Researcher: This site on a CesD/SycD/LcrH family type III secretion system chaperone mixes hydrophobic helix faces with charges of both signs. How does an antibody cover the former without stranding the latter?

The target is: MIPSAAVDVARQQKGIEMRPEAPHSDPEDRAAFLHACARYDAGDHESAVTHLTALLRKRPLHLGALKLLGYALYEREAYALAASPLITAAMLDSEDPEPAYVAACCLIKTQDVELARSVLQAVAEISRRIPLHAEFGLRARQLLATL

The starting Fv is: VH: QVQLQQSGADLVRPGASVKLSCTASGFPFFQFSMHWVKQRPEQGLEWIGRIKIRQKKTKYAPKFQDKATLTADTSSNTAYLQLSSLTSEDTAVYYCGRIWIATSWGQGTTLTVSS VL: DIVMTQSQKLMSTSVGDRVSITCKASQIISNFLAWYQQKPGQSPKPLIYLTSFRFTGVPDRFTGSGSGTDFTLTINNVQSDDLADYFCLQLSQMPLTFGAGTKLELK

Modelled complex:
């Protein structure tokens, strides 16, 4: 059984809460992301993956889509595929430990233990600096202890 | 499966404050915004505001700017709506939900403000 | 604020009928429009998002259409279980705003 914490999804639903005056947002991209979120939240992770993959071909660095794609792939137990978008999201949002934590979970599932250890150490460091993320620090240290 | 469980009905006096809760399961609480909606039979549904859980950033409808305070506790996966200086106009059903993405709502909390 | 207008507050129908519920926005909201169903004592149930996409579990007889400012929820082959309040929500900009609702009842 996968813990609910290991399935944490894209931070900031910013793309879902799009405003008309957002100068960088294409309305079609906003709608595509909202559609993918709706599929994910309904439990249709396969459909979410399809729509997020299409969006990321158009917008390769869309942070919300990278996170949600990784989480949807994680829910599909496609761990090898999930790790890459999650690591990319972690690099783009260095203050959010969740994508990195889920990526480490994926790496453990694919037997990439040394890389998982390195990623979990980074999660612990982020969480130490940012009190809001203390929960992920604890989870990361607990998971490290089992490796 | 996303689930949002709200606190039970509450009866409070005018002038008091109340804190309504909404506990999330079945999705990553930390990454999502939580929205709050007020419903009265004669005035319909009114959006109160939303909180971006990770940043603790809030946005309120102008009508609720001085009435409502949204907070969240990630360790308990719980979002809160605090209503201050209660009057009979605050008697309503209050919902939490992911309304911006339009996918799920809590069961609602009935608040009665009675002198 | 964007005002969402549902011009009919009450619509009477019979089982098997086709019903159209309308919603008009005071300014262009593109396709950022959702529809909800609500029965007494229950929370709103999502039906349609982005104007025309059904949420999982919503029967095919519910369809959404429209664009810009004019939107329609169509219920084909109305069932007794469809008797409820229906309201729209615009998701284009904050504050998010709801239509006042349309009650669908049996004649």
């Amino acid at each position: 059984m996968i813990p609910s914490a290991a399935v944490d999804v894209a931070r900031q639903q910013k793309g879902i809460e799009m405003r008309p005056e957002a100068p960088h947002s294409d309305p079609e991209d906003r709608a595509a992301f909202l559609h993918a979120c709706a599929r994910y939240d309904a439990g249709d992770h396969e459909s979410a993956v399809t729509h997020l993959t299409a969006l990321l071909r158009k917008r390769p660095l869309h942070l919300g889509a990278l996170k949600l794609l990784g989480y949807a792939l994680y829910e599909r137990e496609a761990y090898a595929l999930a790790a890459s978008p999650l690591i990319t999201a972690a690099m783009l949002d260095s203050e959010d430990p969740e994508p990195a934590y889920v990526a480490a979970c994926c790496l453990i599932k694919t037997q990439d233990v040394e890389l998982a250890r390195s990623v979990l150490q980074a999660v612990a460091e982020i969480s130490r600096r940012i009190p809001l993320h203390a929960e992920f620090g604890l989870r990361a240290r607990q998971l490290l202890a089992t490796l | 499966q996303v689930q949002l469980q709200q606190s039970g009905a509450d009866l409070v006096r005018p002038g008091a404050s109340v804190k309504l809760s909404c506990t999330a399961s079945g999705f990553p609480f930390f990454q999502f915004s939580m929205h709050w909606v007020k419903q009265r039979p004669e005035q319909g549904l009114e959006w109160i505001g939303r909180i971006k859980i990770r940043q603790k950033k809030t946005k309120y409808a102008p009508k609720f700017q001085d009435k409502a305070t949204l907070t969240a506790d990630t360790s308990s996966n719980t979002a809160y709506l605090q209503l201050s200086s209660l009057t009979s106009e605050d008697t309503a059903v209050y919902y939490c939900g992911r309304i911006w993405i339009a996918t799920s709502w809590g069961q609602g909390t009935t608040l009665t403000v009675s002198s | 604020d964007i005002v969402m207008t549902q011009s009919q507050k009450l619509m009477s129908t019979s089982v098997g009928d086709r019903v159209s519920i309308t919603c008009k926005a005071s300014q262009i909201i593109s396709n950022f429009l959702a529809w909800y169903q609500q029965k007494p004592g229950q929370s709103p149930k999502p039906l349609i998002y982005l104007t025309s996409f059904r949420f999982t579990g919503v029967p095919d007889r519910f369809t959404g259409s429209g664009s810009g400012t004019d939107f329609t929820l169509t219920i084909n082959n109305v069932q007794s279980d469809d008797l409820a309040d229906y309201f729209c929500l615009q998701l284009s900009q904050m504050p998010l705003t709801f239509g006042a609702g349309t009650k669908l009842e049996l004649k």

Modeller: All structures and outcomes here are computed predictions, not laboratory measurements. Numbering runs sequentially along each chain, and each design is compared with the best so far, the reference.

Researcher: What about heavy-chain F30L with light-chain F32Y+F53M? The first phenylalanine contacts target H133 and F136, the others target R30 and H35 respectively.

Modeller: Predicted binding is reduced. No reliable pose emerges, so the cause is unclear.

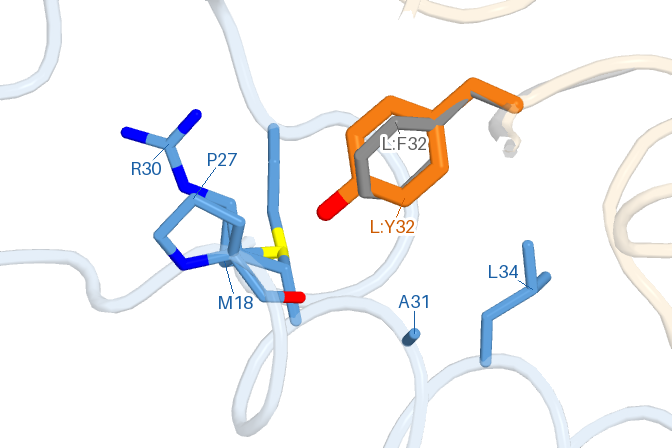
Light-chain F32Y is overlaid on the earlier pose near target R30 and L34, with the old side chain gray, the new orange and target residues blue. Each close-up shows one of several predicted models, with close polar atoms joined by dashes; the text follows the consensus of the predictions, so the two can differ.

Researcher: And heavy-chain K56R with light-chain Y49E+S92I? The lysine grazes target L132, the tyrosine hydrogen-bonds to target H35 and covers A38, and the serine has no stable partner.

Modeller: The calculation disfavors it. Its placement is uncertain, but a carboxylate may be a poor substitute for a ring lying against a helix.

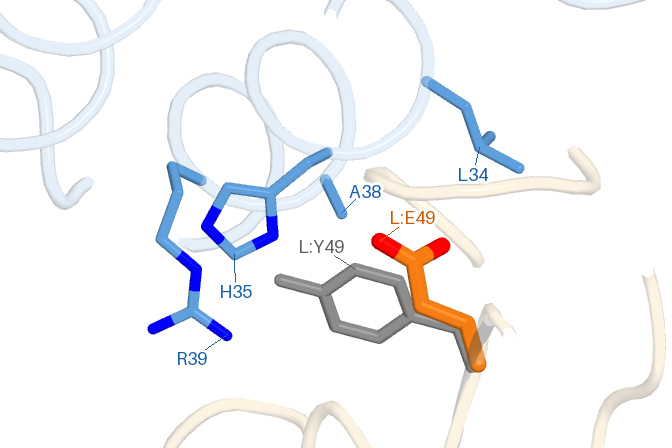
Light-chain Y49E is overlaid on the earlier pose beside target H35 and A38.

Researcher: What of heavy-chain F29Y with light-chain S30Y+L33V, where none of the originals steadily touches the target?

Modeller: Predicted affinity increases, making this the reference. In a shifted pose, heavy-chain Y29 meets target V102 and light-chain Y30 meets target P27, plausibly burying more nonpolar surface. Heavy-chain R54 also moves its salt bridge from target D93 to E98, so no single swap earns the credit.

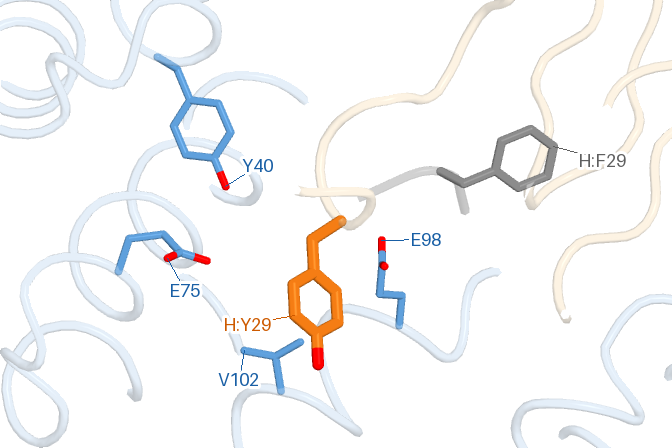
Heavy-chain F29Y appears near target E98 and V102, with the old binder overlaid on the new pose.

Researcher: Heavy-chain W100, in CDR-H3, rests against target L34. What does W100Y do?

Modeller: It outperforms in silico and is kept. Tyrosine preserves that contact, and light-chain L50 now joins it on target L34. The smaller ring may let the interface settle closer.

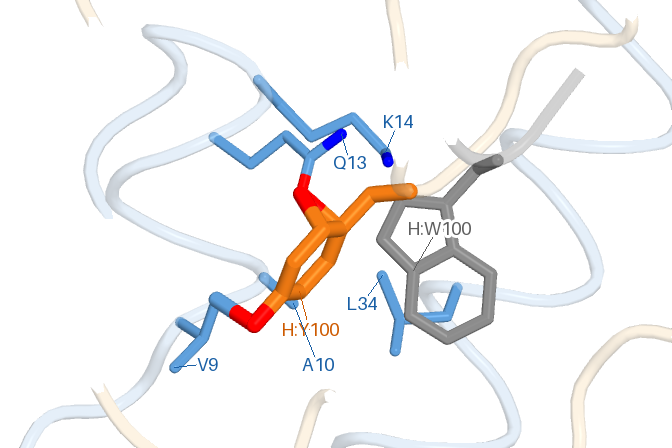
Heavy-chain W100Y appears near target L34, with the old binder overlaid on the new pose.

Researcher: And light-chain F53Y, where the ring lies against target H35?

Modeller: Predicted binding is essentially unchanged, so phenylalanine stays. The contact persists, suggesting the hydroxyl adds little.

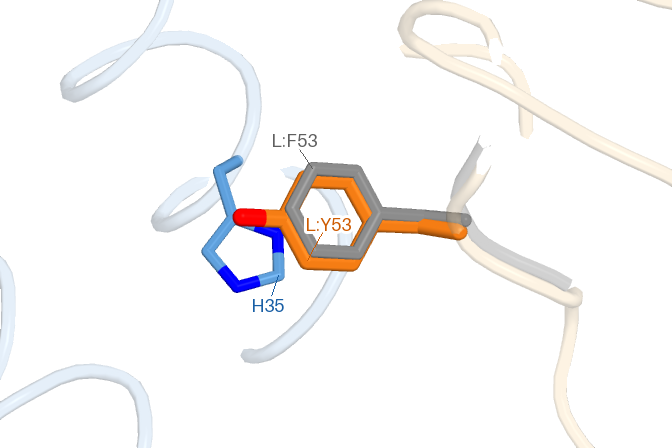
Light-chain F53Y is shown beside target H35.

Researcher: How about heavy-chain R98N with light-chain Y30M+Q93H? The arginine forms a salt bridge with target D41, the tyrosine covers target P27, and the glutamine lacks a steady contact.

Modeller: Predicted affinity decreases sharply. There is no dependable pose, though losing the charge pair is a plausible cause.

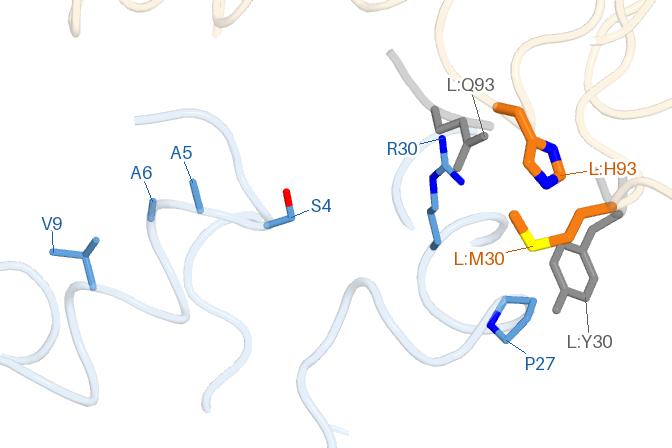
Light-chain Y30M+Q93H is shown with target V9, P27 and R30.

Researcher: And heavy-chain Q55H+K59V+R98N? The glutamine brushes target L132, the lysine has no regular partner, and the arginine pairs with target D41.

Modeller: This is strongly disfavored by the calculation. Heavy-chain H55 gains a hydrogen bond to target D96, but heavy-chain N98 scarcely reaches target D41. The new bond apparently cannot repay the lost salt bridge.

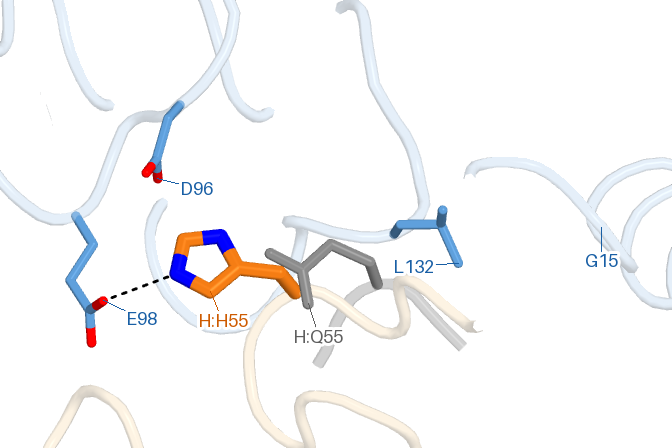
Heavy-chain Q55H is shown near target D96 and L132.

Researcher: Light-chain M94, in CDR-L3, makes no lasting target contact. What about M94L?

Modeller: It performs about equally in silico and is not kept. Leucine finds no partner either, which probably explains the tie.

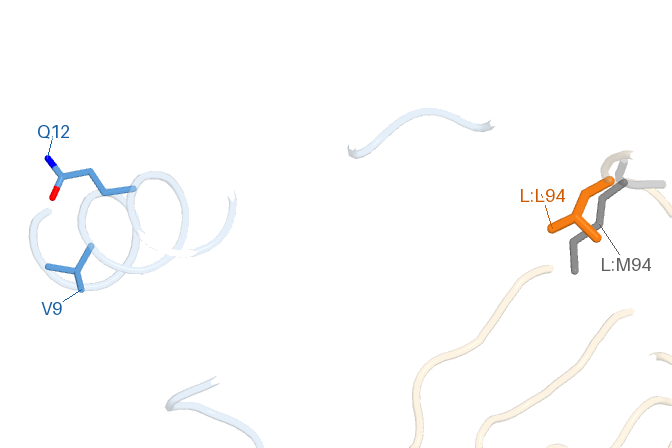
Light-chain M94L is shown with target V9 and Q12.

Researcher: What about heavy-chain F32S+K59S with light-chain P95R, all at positions without stable target contacts?

Modeller: That is expected to hurt. The pose shifts, and of the new residues only heavy-chain S59 even skims the target, at I16 and E17. The contacts don't explain the decline, though removing a ring and a proline could unsettle the loops.

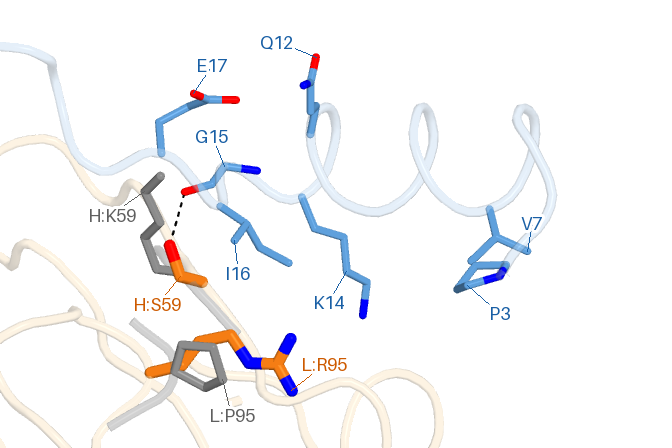
Heavy-chain K59S and light-chain P95R are shown with target Q12, I16 and E17.

Researcher: And heavy-chain F30G+R54K+K56Q? The phenylalanine now lies against target Y40 and Y71, the arginine pairs with target E98 and touches F136, and the lysine contacts target L132.

Modeller: Predicted binding is improved, and this becomes the reference. Target E98 takes a backbone hydrogen bond from heavy-chain G30 and a salt bridge from heavy-chain K54, while heavy-chain Q56 stays on target L132. Heavy-chain Y29 gains packing against target Y71 and V102, and light-chain Y49 bonds to target R39. Glycine may let CDR-H1 approach more closely, but its contribution isn't isolated.

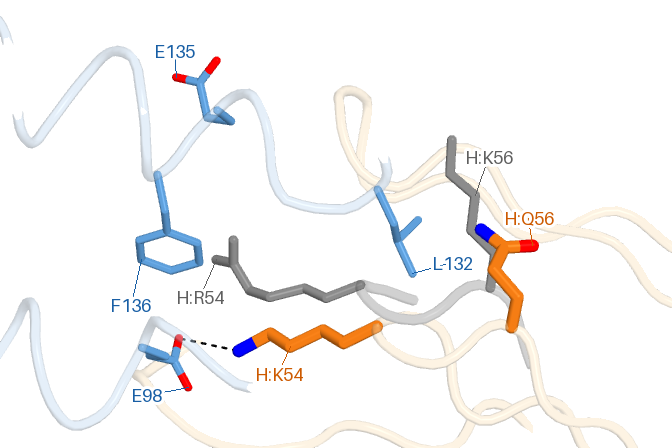
Heavy-chain R54K+K56Q is shown near target E98, L132 and F136.

Researcher: What happens with light-chain Y30F+Y49H+R54Q? The first tyrosine covers target P27, the second hydrogen-bonds to target H35 and R39, and the arginine just reaches that same R39.

Modeller: It underperforms badly in silico. No trustworthy pose results; perhaps the shorter histidine cannot reproduce tyrosine's bonds and packing.

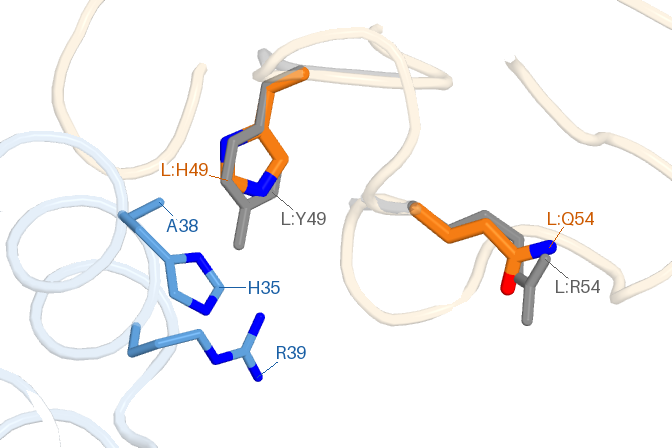
Light-chain Y49H+R54Q is overlaid on the earlier pose beside target H35, A38 and R39.

Researcher: Heavy-chain T103 hydrogen-bonds to target D41. What does T103S do?

Modeller: Predicted affinity holds roughly level, and threonine stays. Serine only grazes target D41, so that hydrogen bond seems dispensable.

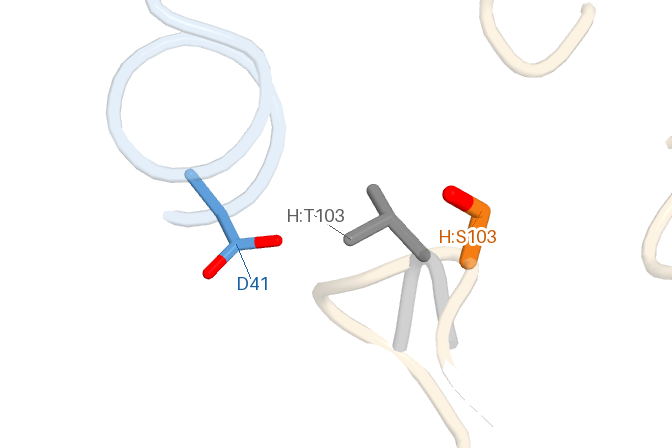
Heavy-chain T103S is shown beside target D41.

Researcher: And heavy-chain G30S+R98Q with light-chain S92I? The glycine and the light-chain serine make backbone hydrogen bonds to target E98 and R30 respectively, and the arginine pairs with target D41.

Modeller: Predicted binding is greatly reduced. Isoleucine keeps the bond to target R30, but the glycine's bond and the salt bridge vanish, and heavy-chain Y29 loses target Y40, Y71 and Y74. Every design neutralizing heavy-chain R98 has fallen steeply, suggesting its charge and reach matter, although other swaps always accompany it.

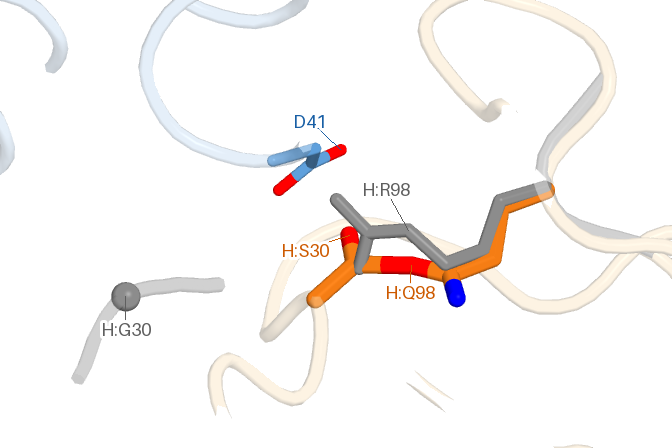
Heavy-chain G30S+R98Q appears with target D41, with the old binder overlaid on the new pose.

Researcher: What about heavy-chain I101L with light-chain N31T+S92D? The isoleucine contacts target L34 and C37, the asparagine brushes target A31, and the serine has its backbone bond to target R30.

Modeller: The calculation favors it, so it becomes the reference. Light-chain D92 keeps the backbone bond and adds a salt bridge to target R30, which isoleucine there could not offer. That plausibly outweighs heavy-chain L101 losing steady contact and light-chain L91 losing its backbone bond to target R30. Light-chain T31 remains marginal.

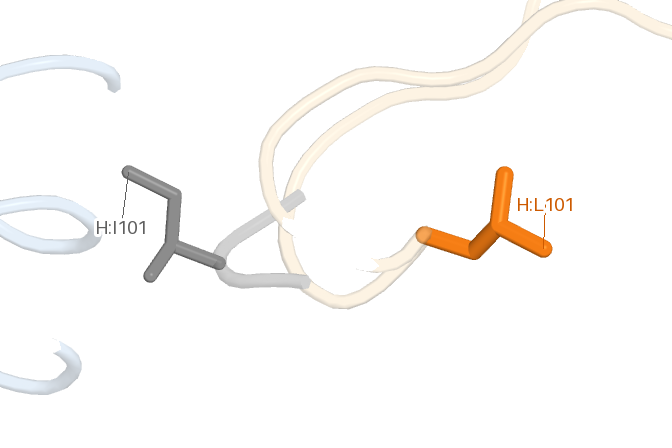
Heavy-chain I101L appears with the old binder overlaid on the new pose and no target residue close enough to draw.

Researcher: And heavy-chain Q31E with light-chain F32E+Y49F? The glutamine hydrogen-bonds to target D96, the phenylalanine spans target P27, R30, A31 and L34, and the tyrosine bonds to target H35.

Modeller: This is expected to hurt severely. The pose is unresolved, but likely costs include an acid facing target D96, another on a largely nonpolar patch, and a missing hydroxyl.

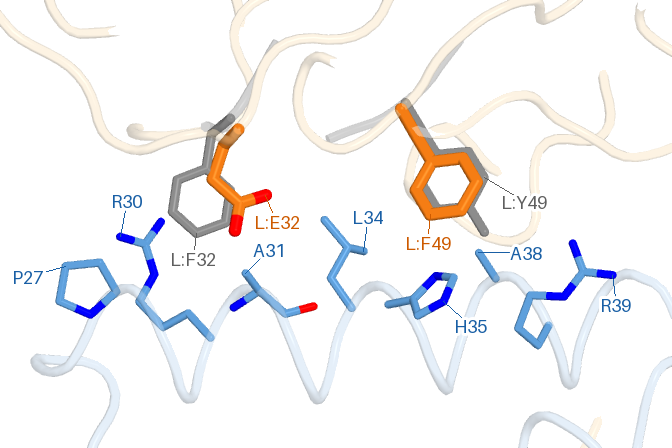
Light-chain F32E+Y49F is overlaid on the earlier pose near target R30, L34 and H35.

Researcher: Which design is best overall?

Modeller: The one carrying heavy-chain F29Y+F30G+R54K+K56Q+W100Y+I101L and light-chain S30Y+N31T+L33V+S92D. Its predicted binding is greatly improved over the start, with a confidently modelled interface.

Its sequence is: VH: QVQLQQSGADLVRPGASVKLSCTASGFPYGQFSMHWVKQRPEQGLEWIGRIKIKQQKTKYAPKFQDKATLTADTSSNTAYLQLSSLTSEDTAVYYCGRIYLATSWGQGTTLTVSS VL: DIVMTQSQKLMSTSVGDRVSITCKASQIIYTFVAWYQQKPGQSPKPLIYLTSFRFTGVPDRFTGSGSGTDFTLTINNVQSDDLADYFCLQLDQMPLTFGAGTKLELK

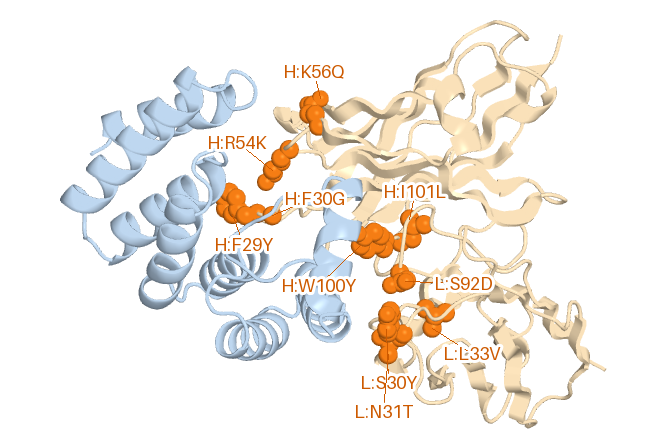
The final complex shows the target in pale blue, the binder in pale orange and side chains that differ from the start as orange spheres.

Researcher: So what does this target want?

Modeller: The predictions favor complementary charges: heavy-chain R98 for target D41, a basic residue at heavy-chain 54 for target E98, and light-chain D92 for target R30. They favor rings along the target helix from P27 to A38, supplied by light-chain Y30, F32 and Y49 and by heavy-chain Y100, where tyrosine beats tryptophan. Heavy-chain Y29 suits the target's Y71 and V102 patch, with glycine next door offering its backbone to target E98.

Most of this is inferred from grouped swaps. With that caution, the predictions argue against neutralizing heavy-chain R98, replacing light-chain Y49 or F32, or placing acids against nonpolar patches or beside target D96.